# Side-chain substitutions in a minibinder against a VapC family toxin

The target is a type II toxin-antitoxin system VapC family toxin from the Terrabacteria group.

Target sequence: MSKWVLDASALLVLLNREPGSDKVEEALAKGASVTAVNLSEVVAKLNDAGMPEQAIRQALGALPMTVVDFDEDLAYRAGLLRQATRGAGLSLGDRACLALAQRTGVAALTADRGWTTLKVNVSVRAVR

Starting minibinder sequence: EKEKRVLIYLKLIFAEYIAFAQNGKAKEFEPIAEKLLRKVAKRKGVDFEDVKRRYEEKVREYEQ

Backbone model:
């Protein structure tokens, strides 16, 4: 059973070896999920940085995480979170991460400290 | 458990090797890989020569 839901920024902390990577590594070892939306954001960022597809697949395939489809249920949850997160500037991907965390009852792990002040019924931890 | 965490980093270093190799820069990555492998060995308390050997085996398999 997953204990964490990761957003794209948390994954990039590990992939780029930034401060906080130990916390992301620990979350992966304890059981982590990521939405397909957030996965797509990471793929785009790595590709923009010059990483070819084969290397991207190798890097992301190395991570012991469950990729969760962005289904109709998550679409409703993410859409309904927009009003509660108004003013924070959260993307669809950010709300997809929070929606999955909400559905599963586990904490979201992010590199965006601004999430820790959100007035949502989701536990949030910052990687650094 | 320590082994699972070491494997994550070995596979990530190998992924970076693939990116360099596909750009024709495999030799340029060699000193970078060594530094990363030493860092993994030190932080995880495992033998550097063992992790280096395991990484190099992955590279040899890829280059076949």
């Amino acid at each position: 059973m997953s204990k964490w839901v990761l957003d794209a920024s948390a994954l990039l902390v590990l992939l780029n070896r930034e401060p906080g990577s130990d916390k992301v590594e620990e979350a992966l070892a304890k059981g982590a999920s990521v939405t397909a939306v957030n996965l797509s954001e990471v793929v785009a960022k790595l590709n923009d940085a010059g990483m070819p597809e084969q290397a991207i697949r190798q890097a992301l395939g190395a991570l012991p995480m469950t990729v969760v489809d962005f289904d109709e249920d998550l679409a409703y949850r993410a859409g309904l979170l927009r009003q509660a997160t108004r003013g924070a500037g959260l993307s669809l991907g950010d709300r997809a991460c929070l929606a999955l965390a909400q559905r599963t009852g586990v904490a979201a792990l992010t590199a965006d400290r601004g999430w820790t002040t959100l007035k949502v019924n989701v536990s949030v931890r910052a990687v650094r | 458990e320590k082994e699972k965490r070491v494997l994550i980093y070995l596979k990530l270093i190998f992924a970076e090797y693939i990116a360099f190799a596909q750009n024709g820069k495999a030799k340029e990555f060699e000193p970078i890989a060594e530094k990363l492998l030493r860092k993994v060995a030190k932080r995880k308390g495992v033998d550097f020569e063992d992790v280096k050997r395991r990484y190099e085996e992955k590279v040899r398999e890829y280059e076949q």

All structures and changes in binding described here are computational predictions, not laboratory measurements.

## Trial 1: L12F/Q22Y

Carrying L12F/Q22Y, the binder forms a predicted interaction far weaker than that of its parent, the starting design. On the binder's first helix, Leu12 rests against target Leu14, Ala59 and Leu63, whereas Phe12 meets target Glu25, Leu28 and Pro64 in a different binding orientation. Binder Tyr22 also loses the glutamine's hydrogen bond to target Gln54. The phenyl ring may not fit the leucine's site. The parent is retained, as it is whenever a variant fails to improve on it.

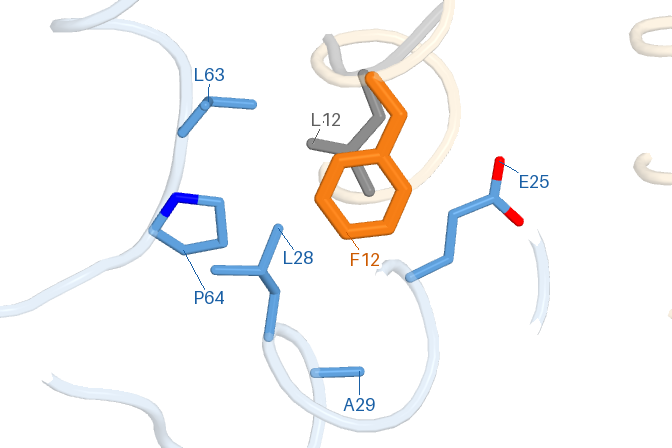
L12F with the parent overlaid on the variant's pose, showing the old side chain in gray, the new in orange and target Glu25, Leu28 and Pro64 in blue. Dashes in these pictures mark polar contacts in a single prediction; the description keeps to bonds found in a majority of the models.

## Trial 2: I8L/A15I

I8L/A15I is predicted to impair binding severely. In the parent, Ile8 touches target Pro64, and the small Ala15 lies against a target helix at Gln58 and Ala59. The variant cannot be placed reliably, perhaps because a branched isoleucine holds the two helices apart.

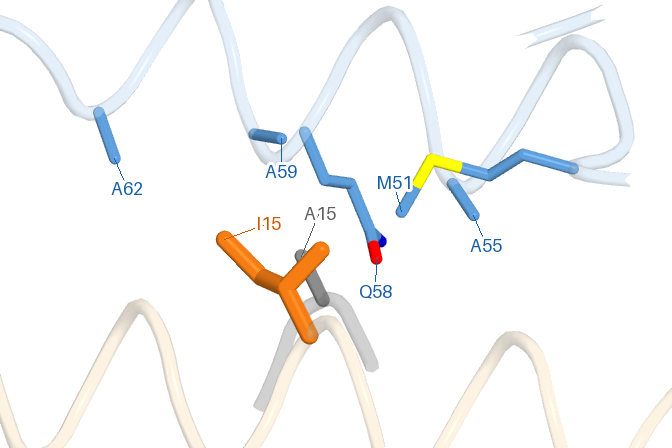
A15I beside target Ala55, Gln58 and Ala59.

## Trial 3: A15Y/E16Y

Variant A15Y/E16Y, modelled against the target, shows a large loss in affinity. Aromatic rings replace both the binder's Ala15 methyl group and its Glu16 carboxylate, which forms a salt bridge with target Arg17. No dependable complex emerges, and either crowding or the missing charge could be responsible.

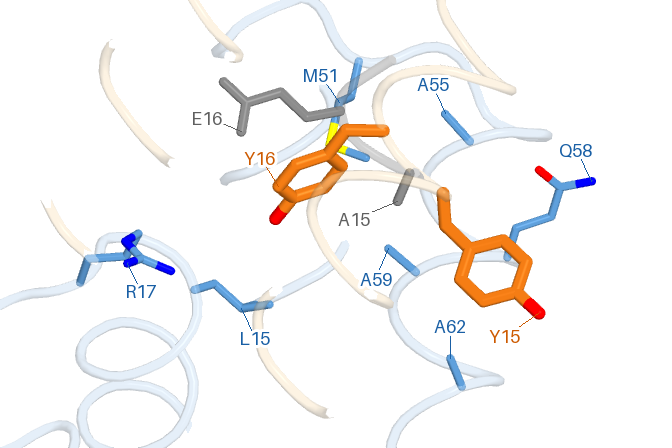
A15Y/E16Y with target Arg17, Gln58 and Ala59.

## Trial 4: L12Y/K44H

With L12Y/K44H, the computed interaction is much weaker than the parent's. Tyrosine brings bulk and a hydroxyl to the nonpolar site of binder Leu12. On the binder's second helix, a shorter, mostly neutral histidine is unlikely to preserve the salt bridge from Lys44 to target Glu25. The variant's own contacts are uncertain.

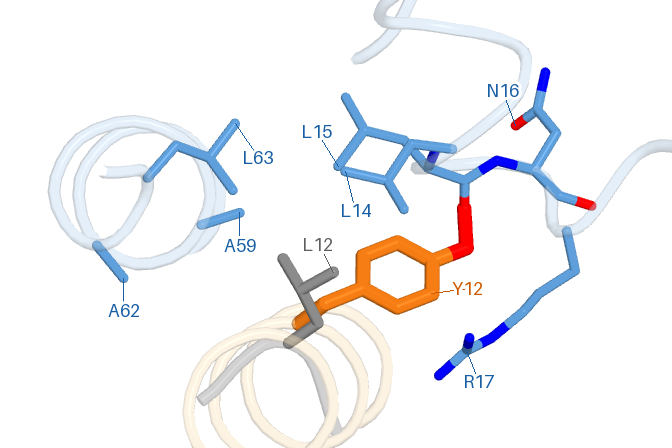
L12Y among target Leu14, Ala59 and Leu63.

## Trial 5: R5G/Y62V

R5G/Y62V is expected to impair binding. Binder Arg5 lies along target Glu25 and Glu26, pairing its charge with Glu25, which glycine only grazes. Binder Tyr9 also loses its hydrogen bond to that glutamate, and Val62, on the third helix, gives up a faint contact with target Gln54. A looser hold on the acidic patch seems the likelier cause.

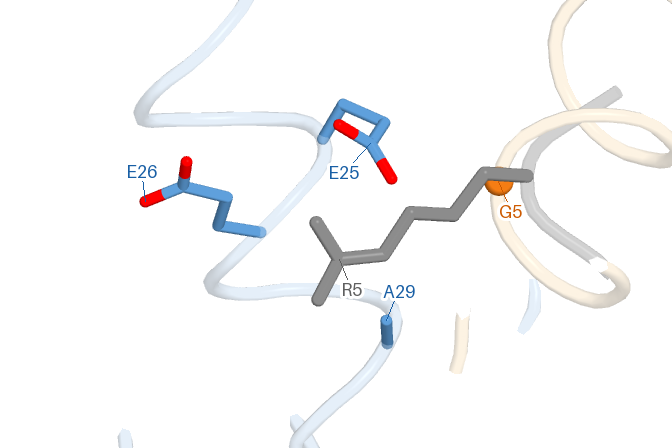
R5G opposite target Glu25, Glu26 and Ala29.

## Trial 6: R5Q/Y9E

For R5Q/Y9E, the prediction is a steep drop in affinity. The parent engages target Glu25 through both the Arg5 salt bridge and the Tyr9 hydrogen bond. The variant has no well-defined placement, but removing a positive charge and adding a negative one plausibly creates repulsion here.

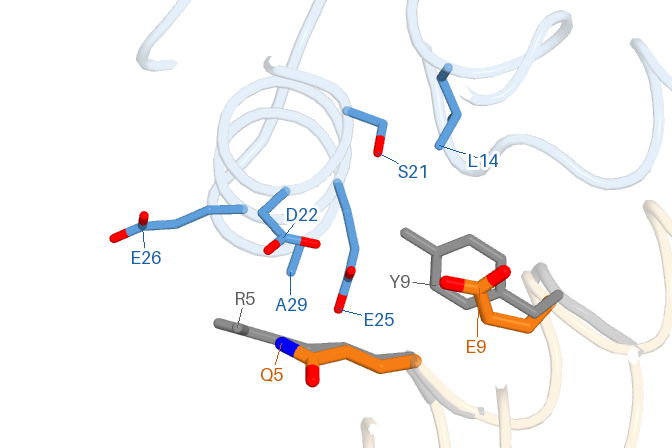
R5Q/Y9E overlaid on the parent's pose, near target Asp22, Glu25 and Glu26.

## Trial 7: A19K/Q22P

A binder bearing A19K/Q22P is predicted to hold the target far more weakly than the parent does. Binder Ala19 skims target Met51, Pro52 and Ala55, while Gln22 rests on target Pro52 and hydrogen-bonds to Gln54. The new contacts are unresolved. Proline cannot reproduce the glutamine's bond and may distort the helix, and lysine may lack room.

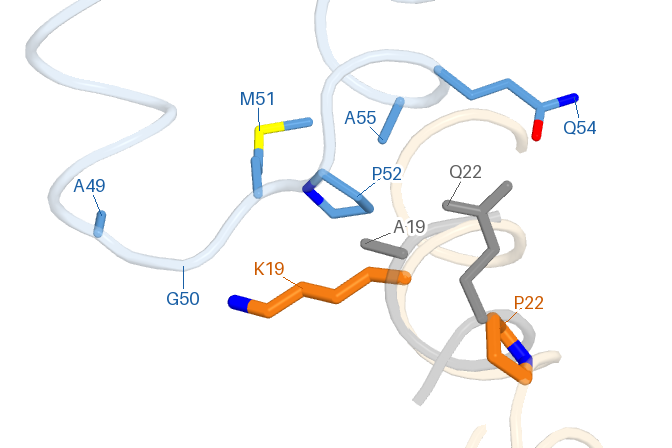
A19K/Q22P beside target Met51, Pro52 and Gln54.

## Trial 8: F14L/A15M

F14L/A15M sharply reduces modelled binding. Binder Phe14 and Ala15 both lean on target Gln58, and the variant finds no convincing position. Methionine may be too long for the alanine's space, although this trial cannot separate the two substitutions.

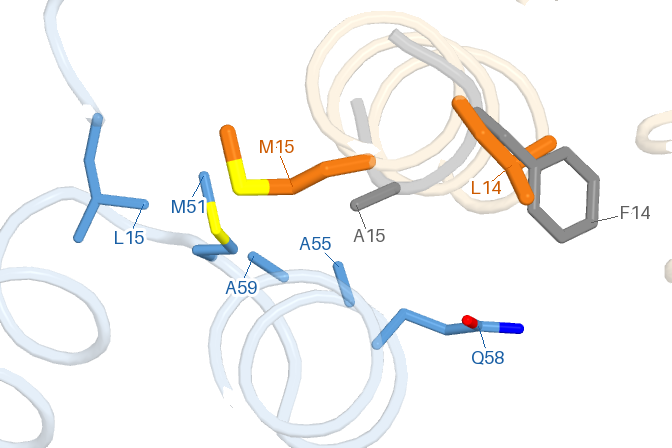
F14L/A15M with target Ala55, Gln58 and Ala59.

## Trial 9: L12Q/F14L

Variant L12Q/F14L gives a large computed loss in affinity. Binder position 14, beside target Gln58, stays hydrophobic, but position 12 now offers a polar amide to target Leu14, Ala59 and Leu63. Burying an unpaired amide is costly, which may explain why no reliable complex is obtained.

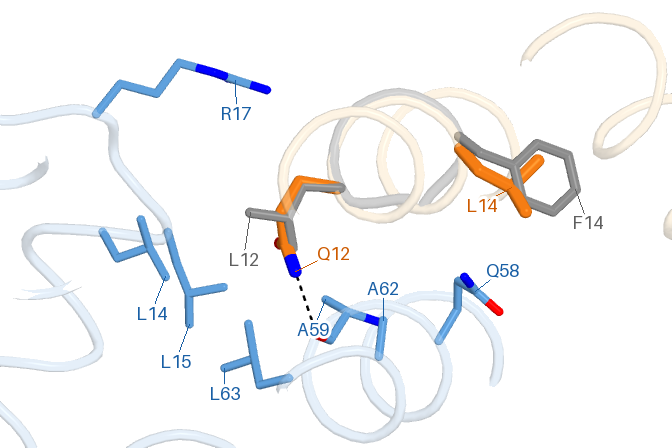
L12Q/F14L near target Leu14, Gln58, Ala59 and Leu63.

## Trial 10: Y9K/I18Q

Carrying Y9K/I18Q, the binder makes a weaker predicted interaction than the parent. Its Lys9 forms a salt bridge with target Glu25 in place of a hydrogen bond but leaves target Leu14, while its Lys4 and Arg5 reach target Ala29. Binder Ile18 covers target Gln54, Ala55 and Gln58, of which glutamine keeps only the last. The lost packing may outweigh the new charge pair.

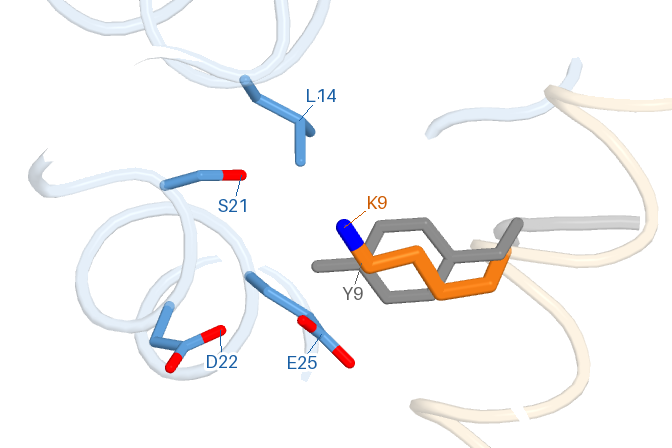
Y9K with target Leu14, Asp22 and Glu25.

## Trial 11: R5Y/I13Q

R5Y/I13Q is expected to weaken binding greatly. Tyrosine cannot replace the salt bridge from binder Arg5 to target Glu25. Binder Ile13 has no persistent target contact, so any effect there may act through the binder's fold. The variant's placement is too uncertain to say more.

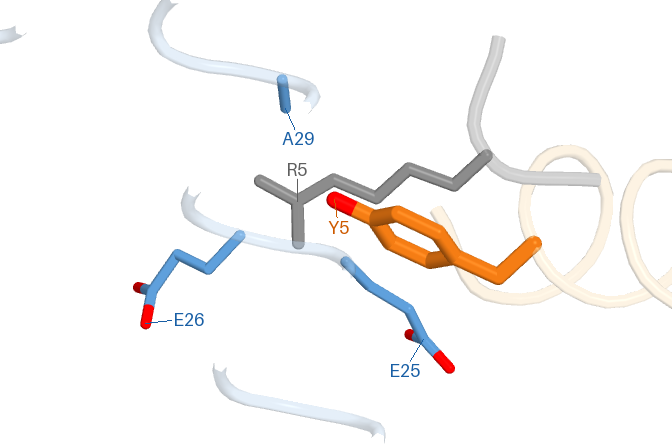
R5Y facing target Glu25, Glu26 and Ala29.

## Trial 12: L12V/E16F

Modelled against the target, L12V/E16F loses much of the parent's affinity. Valine keeps binder position 12 nonpolar but may fall short of target Leu14, Ala59 and Leu63, and binder Phe16 cannot form a salt bridge with target Arg17. Without a trustworthy structure, both explanations remain tentative.

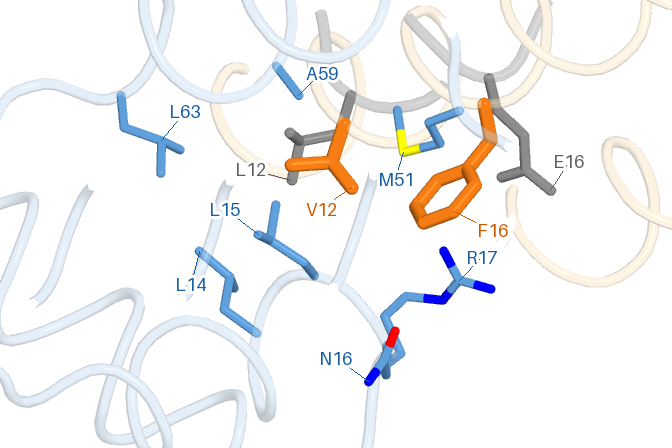
L12V/E16F near target Leu14, Arg17 and Leu63.

## Trial 13: F14E/N23L

With F14E/N23L, the computed interaction is weaker than the parent's. Binder Glu14 hydrogen-bonds to target Gln58 where phenylalanine provided packing, and binder Leu12 loses target Leu63. Binder position 23 also drops a marginal contact with target Gly50. The new bond, which must compete with water, may not repay these losses.

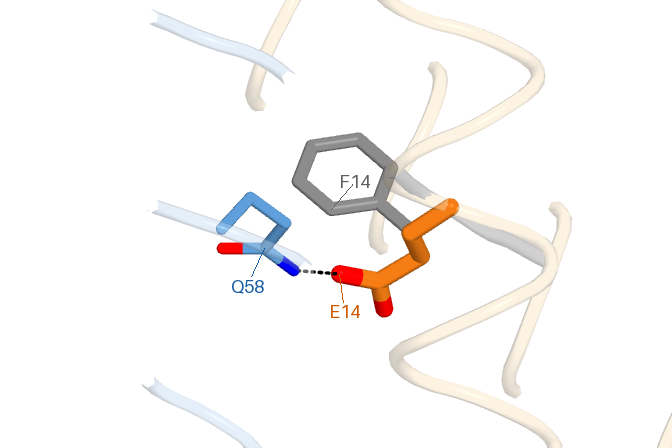
F14E beside target Gln58.

## Trial 14: K11F/A19L

K11F/A19L is predicted to impair binding heavily. Binder Phe11 keeps the lysine's contact with target Ala62, and Leu19, like alanine, only brushes the target around Pro52. Binder Leu12 loses target Leu63 and binder Ala15 loses target Gln58, but new contacts appear at target Leu28, Ala29 and Gln54. This exchange does not explain so large a decline.

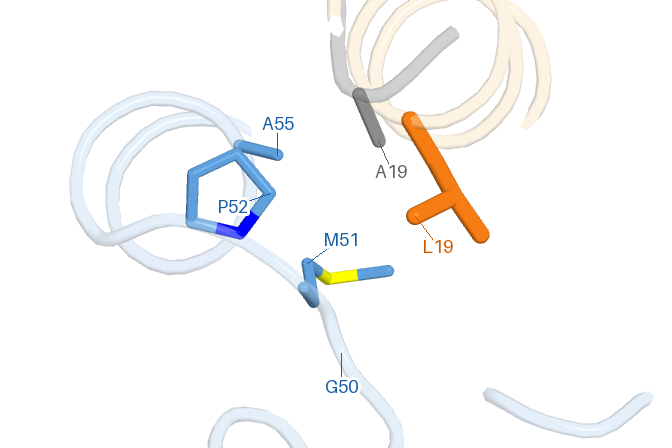
A19L near target Gly50, Met51 and Pro52.

## Trial 15: Y9R/F20Y

Variant Y9R/F20Y shows a large predicted gain in affinity. Where binder Tyr9 contacts target Leu14 and Glu25, Arg9 forms salt bridges with target Asp22 and Glu25 and a hydrogen bond with Ser21. Binder Lys4 and Arg5 also settle against target Ala29, with Lys4 reaching target Pro64.

Neither residue at binder position 20 steadily touches the target. Arginine, whose guanidinium group can serve several partners at once, is therefore the likelier contributor, though it is not tested alone. This variant becomes the parent.

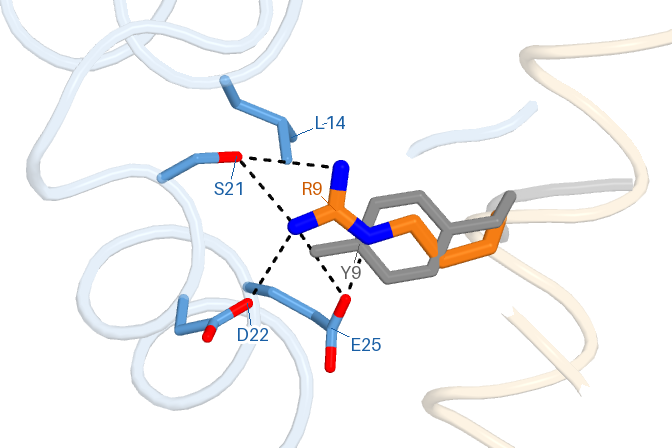
Y9R with target Ser21, Asp22 and Glu25.

## Trial 16: A15F/E16R

Adding A15F/E16R yields a modelled interaction far weaker than that of the new parent. Binder Arg16 would confront target Arg17 with a like charge in place of a salt bridge. Like every larger residue tried at binder position 15, phenylalanine comes with an unresolved complex, suggesting little room beside target Gln58 and Ala59.

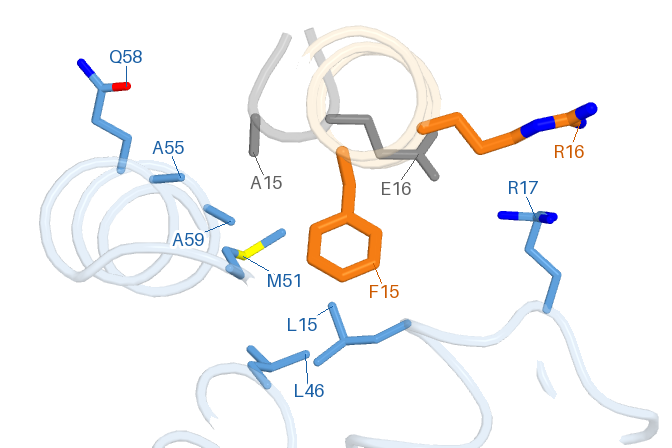
A15F/E16R beside target Arg17, Gln58 and Ala59.

## Trial 17: R5Y/L36D

R5Y/L36D strongly diminishes predicted binding. Binder Tyr5 still touches target Glu25 but loses the salt bridge and the contacts with target Glu26 and Ala29. Binder Arg9 releases target Asp22, and binder Lys4 leaves target Ala29 and Pro64. Binder Asp36 replaces leucine's packing against target Arg17 with a salt bridge, apparently too little to compensate.

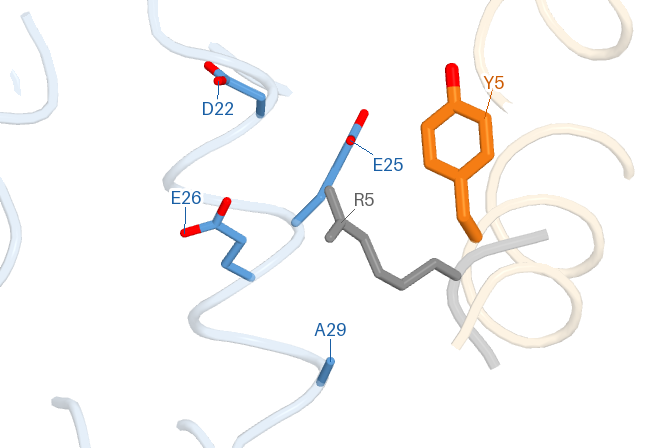
R5Y with target Asp22, Glu25, Glu26 and Ala29.

## Trial 18: K11G/F14L

For K11G/F14L, the computed result is a gain in affinity. Binder position 11 trades side-chain contact with target Ala62 for a backbone hydrogen bond to target Gln58, against which binder Leu14 still rests. Binder Glu1 and Tyr62 gain target Ala29 and Gln54, respectively, while binder Lys4 and Leu12 lose target Pro64 and Leu63.

Smaller side chains may let the helix sit closer to target Gln58. The presence of F14L here suggests that its partners drove the losses in trials 8 and 9. Both substitutions are carried forward.

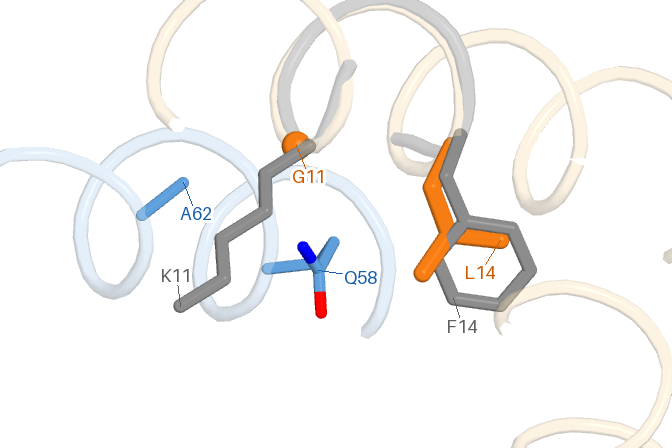
K11G/F14L beside target Gln58 and Ala62.

## Trial 19: K4I/K44F

Carrying K4I/K44F, the binder forms a predicted interaction that roughly matches the parent's. Its Ile4 keeps the contact with target Ala29, while Phe44 forfeits the salt bridge to target Glu25 and Arg9 loses target Ser21. These losses may be offset by a salt bridge from binder Arg5 to target Asp22 and added packing at target Glu25 and Leu63. Neither substitution is kept.

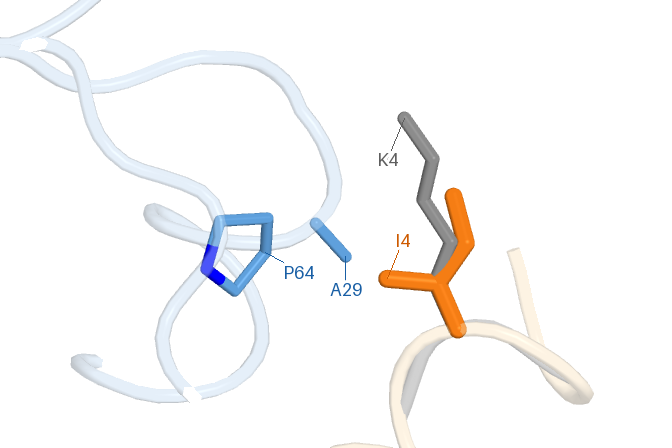
K4I near target Ala29 and Pro64.

## What the predictions favor

The best design is that of trial 18, Y9R/K11G/F14L/F20Y, with predicted binding far stronger than the starting design's.

Final sequence: EKEKRVLIRLGLILAEYIAYAQNGKAKEFEPIAEKLLRKVAKRKGVDFEDVKRRYEEKVREYEQ

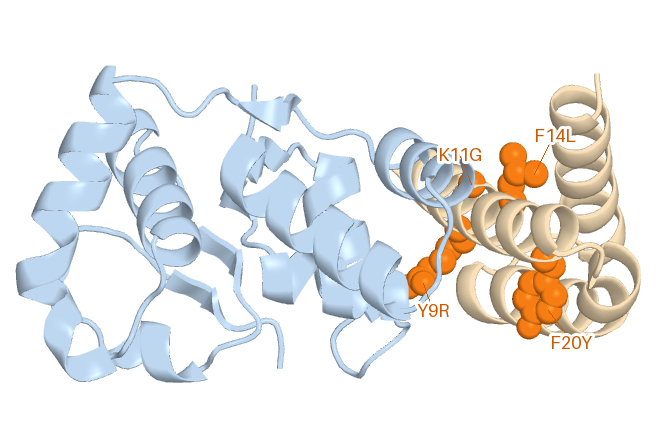
The final complex, with the target in pale blue, the binder in pale orange and the side chains that differ from the start as orange spheres.

The binder's first helix carries most of the interface. The predictions favor arginine at its positions 5 and 9, facing the target's acidic Asp22, Glu25 and Glu26, and glutamate at 16, opposite target Arg17. They also favor leucine at 12 against target Leu14 and Ala59, a small alanine at 15, a hydrophobic isoleucine at 18, and glutamine at 22 to hydrogen-bond with target Gln54. Binder Gly11 and Leu14 together suit the surface around target Gln58, whereas binder positions 4 and 44 appear tolerant of change.

The predictions disfavor bulk at binder positions 15 and 19, altered size or polarity at 12, loss of charge at 5 or 16, an acid at 9 and proline at 22. Because every trial pairs two substitutions, these preferences for single positions remain inferences.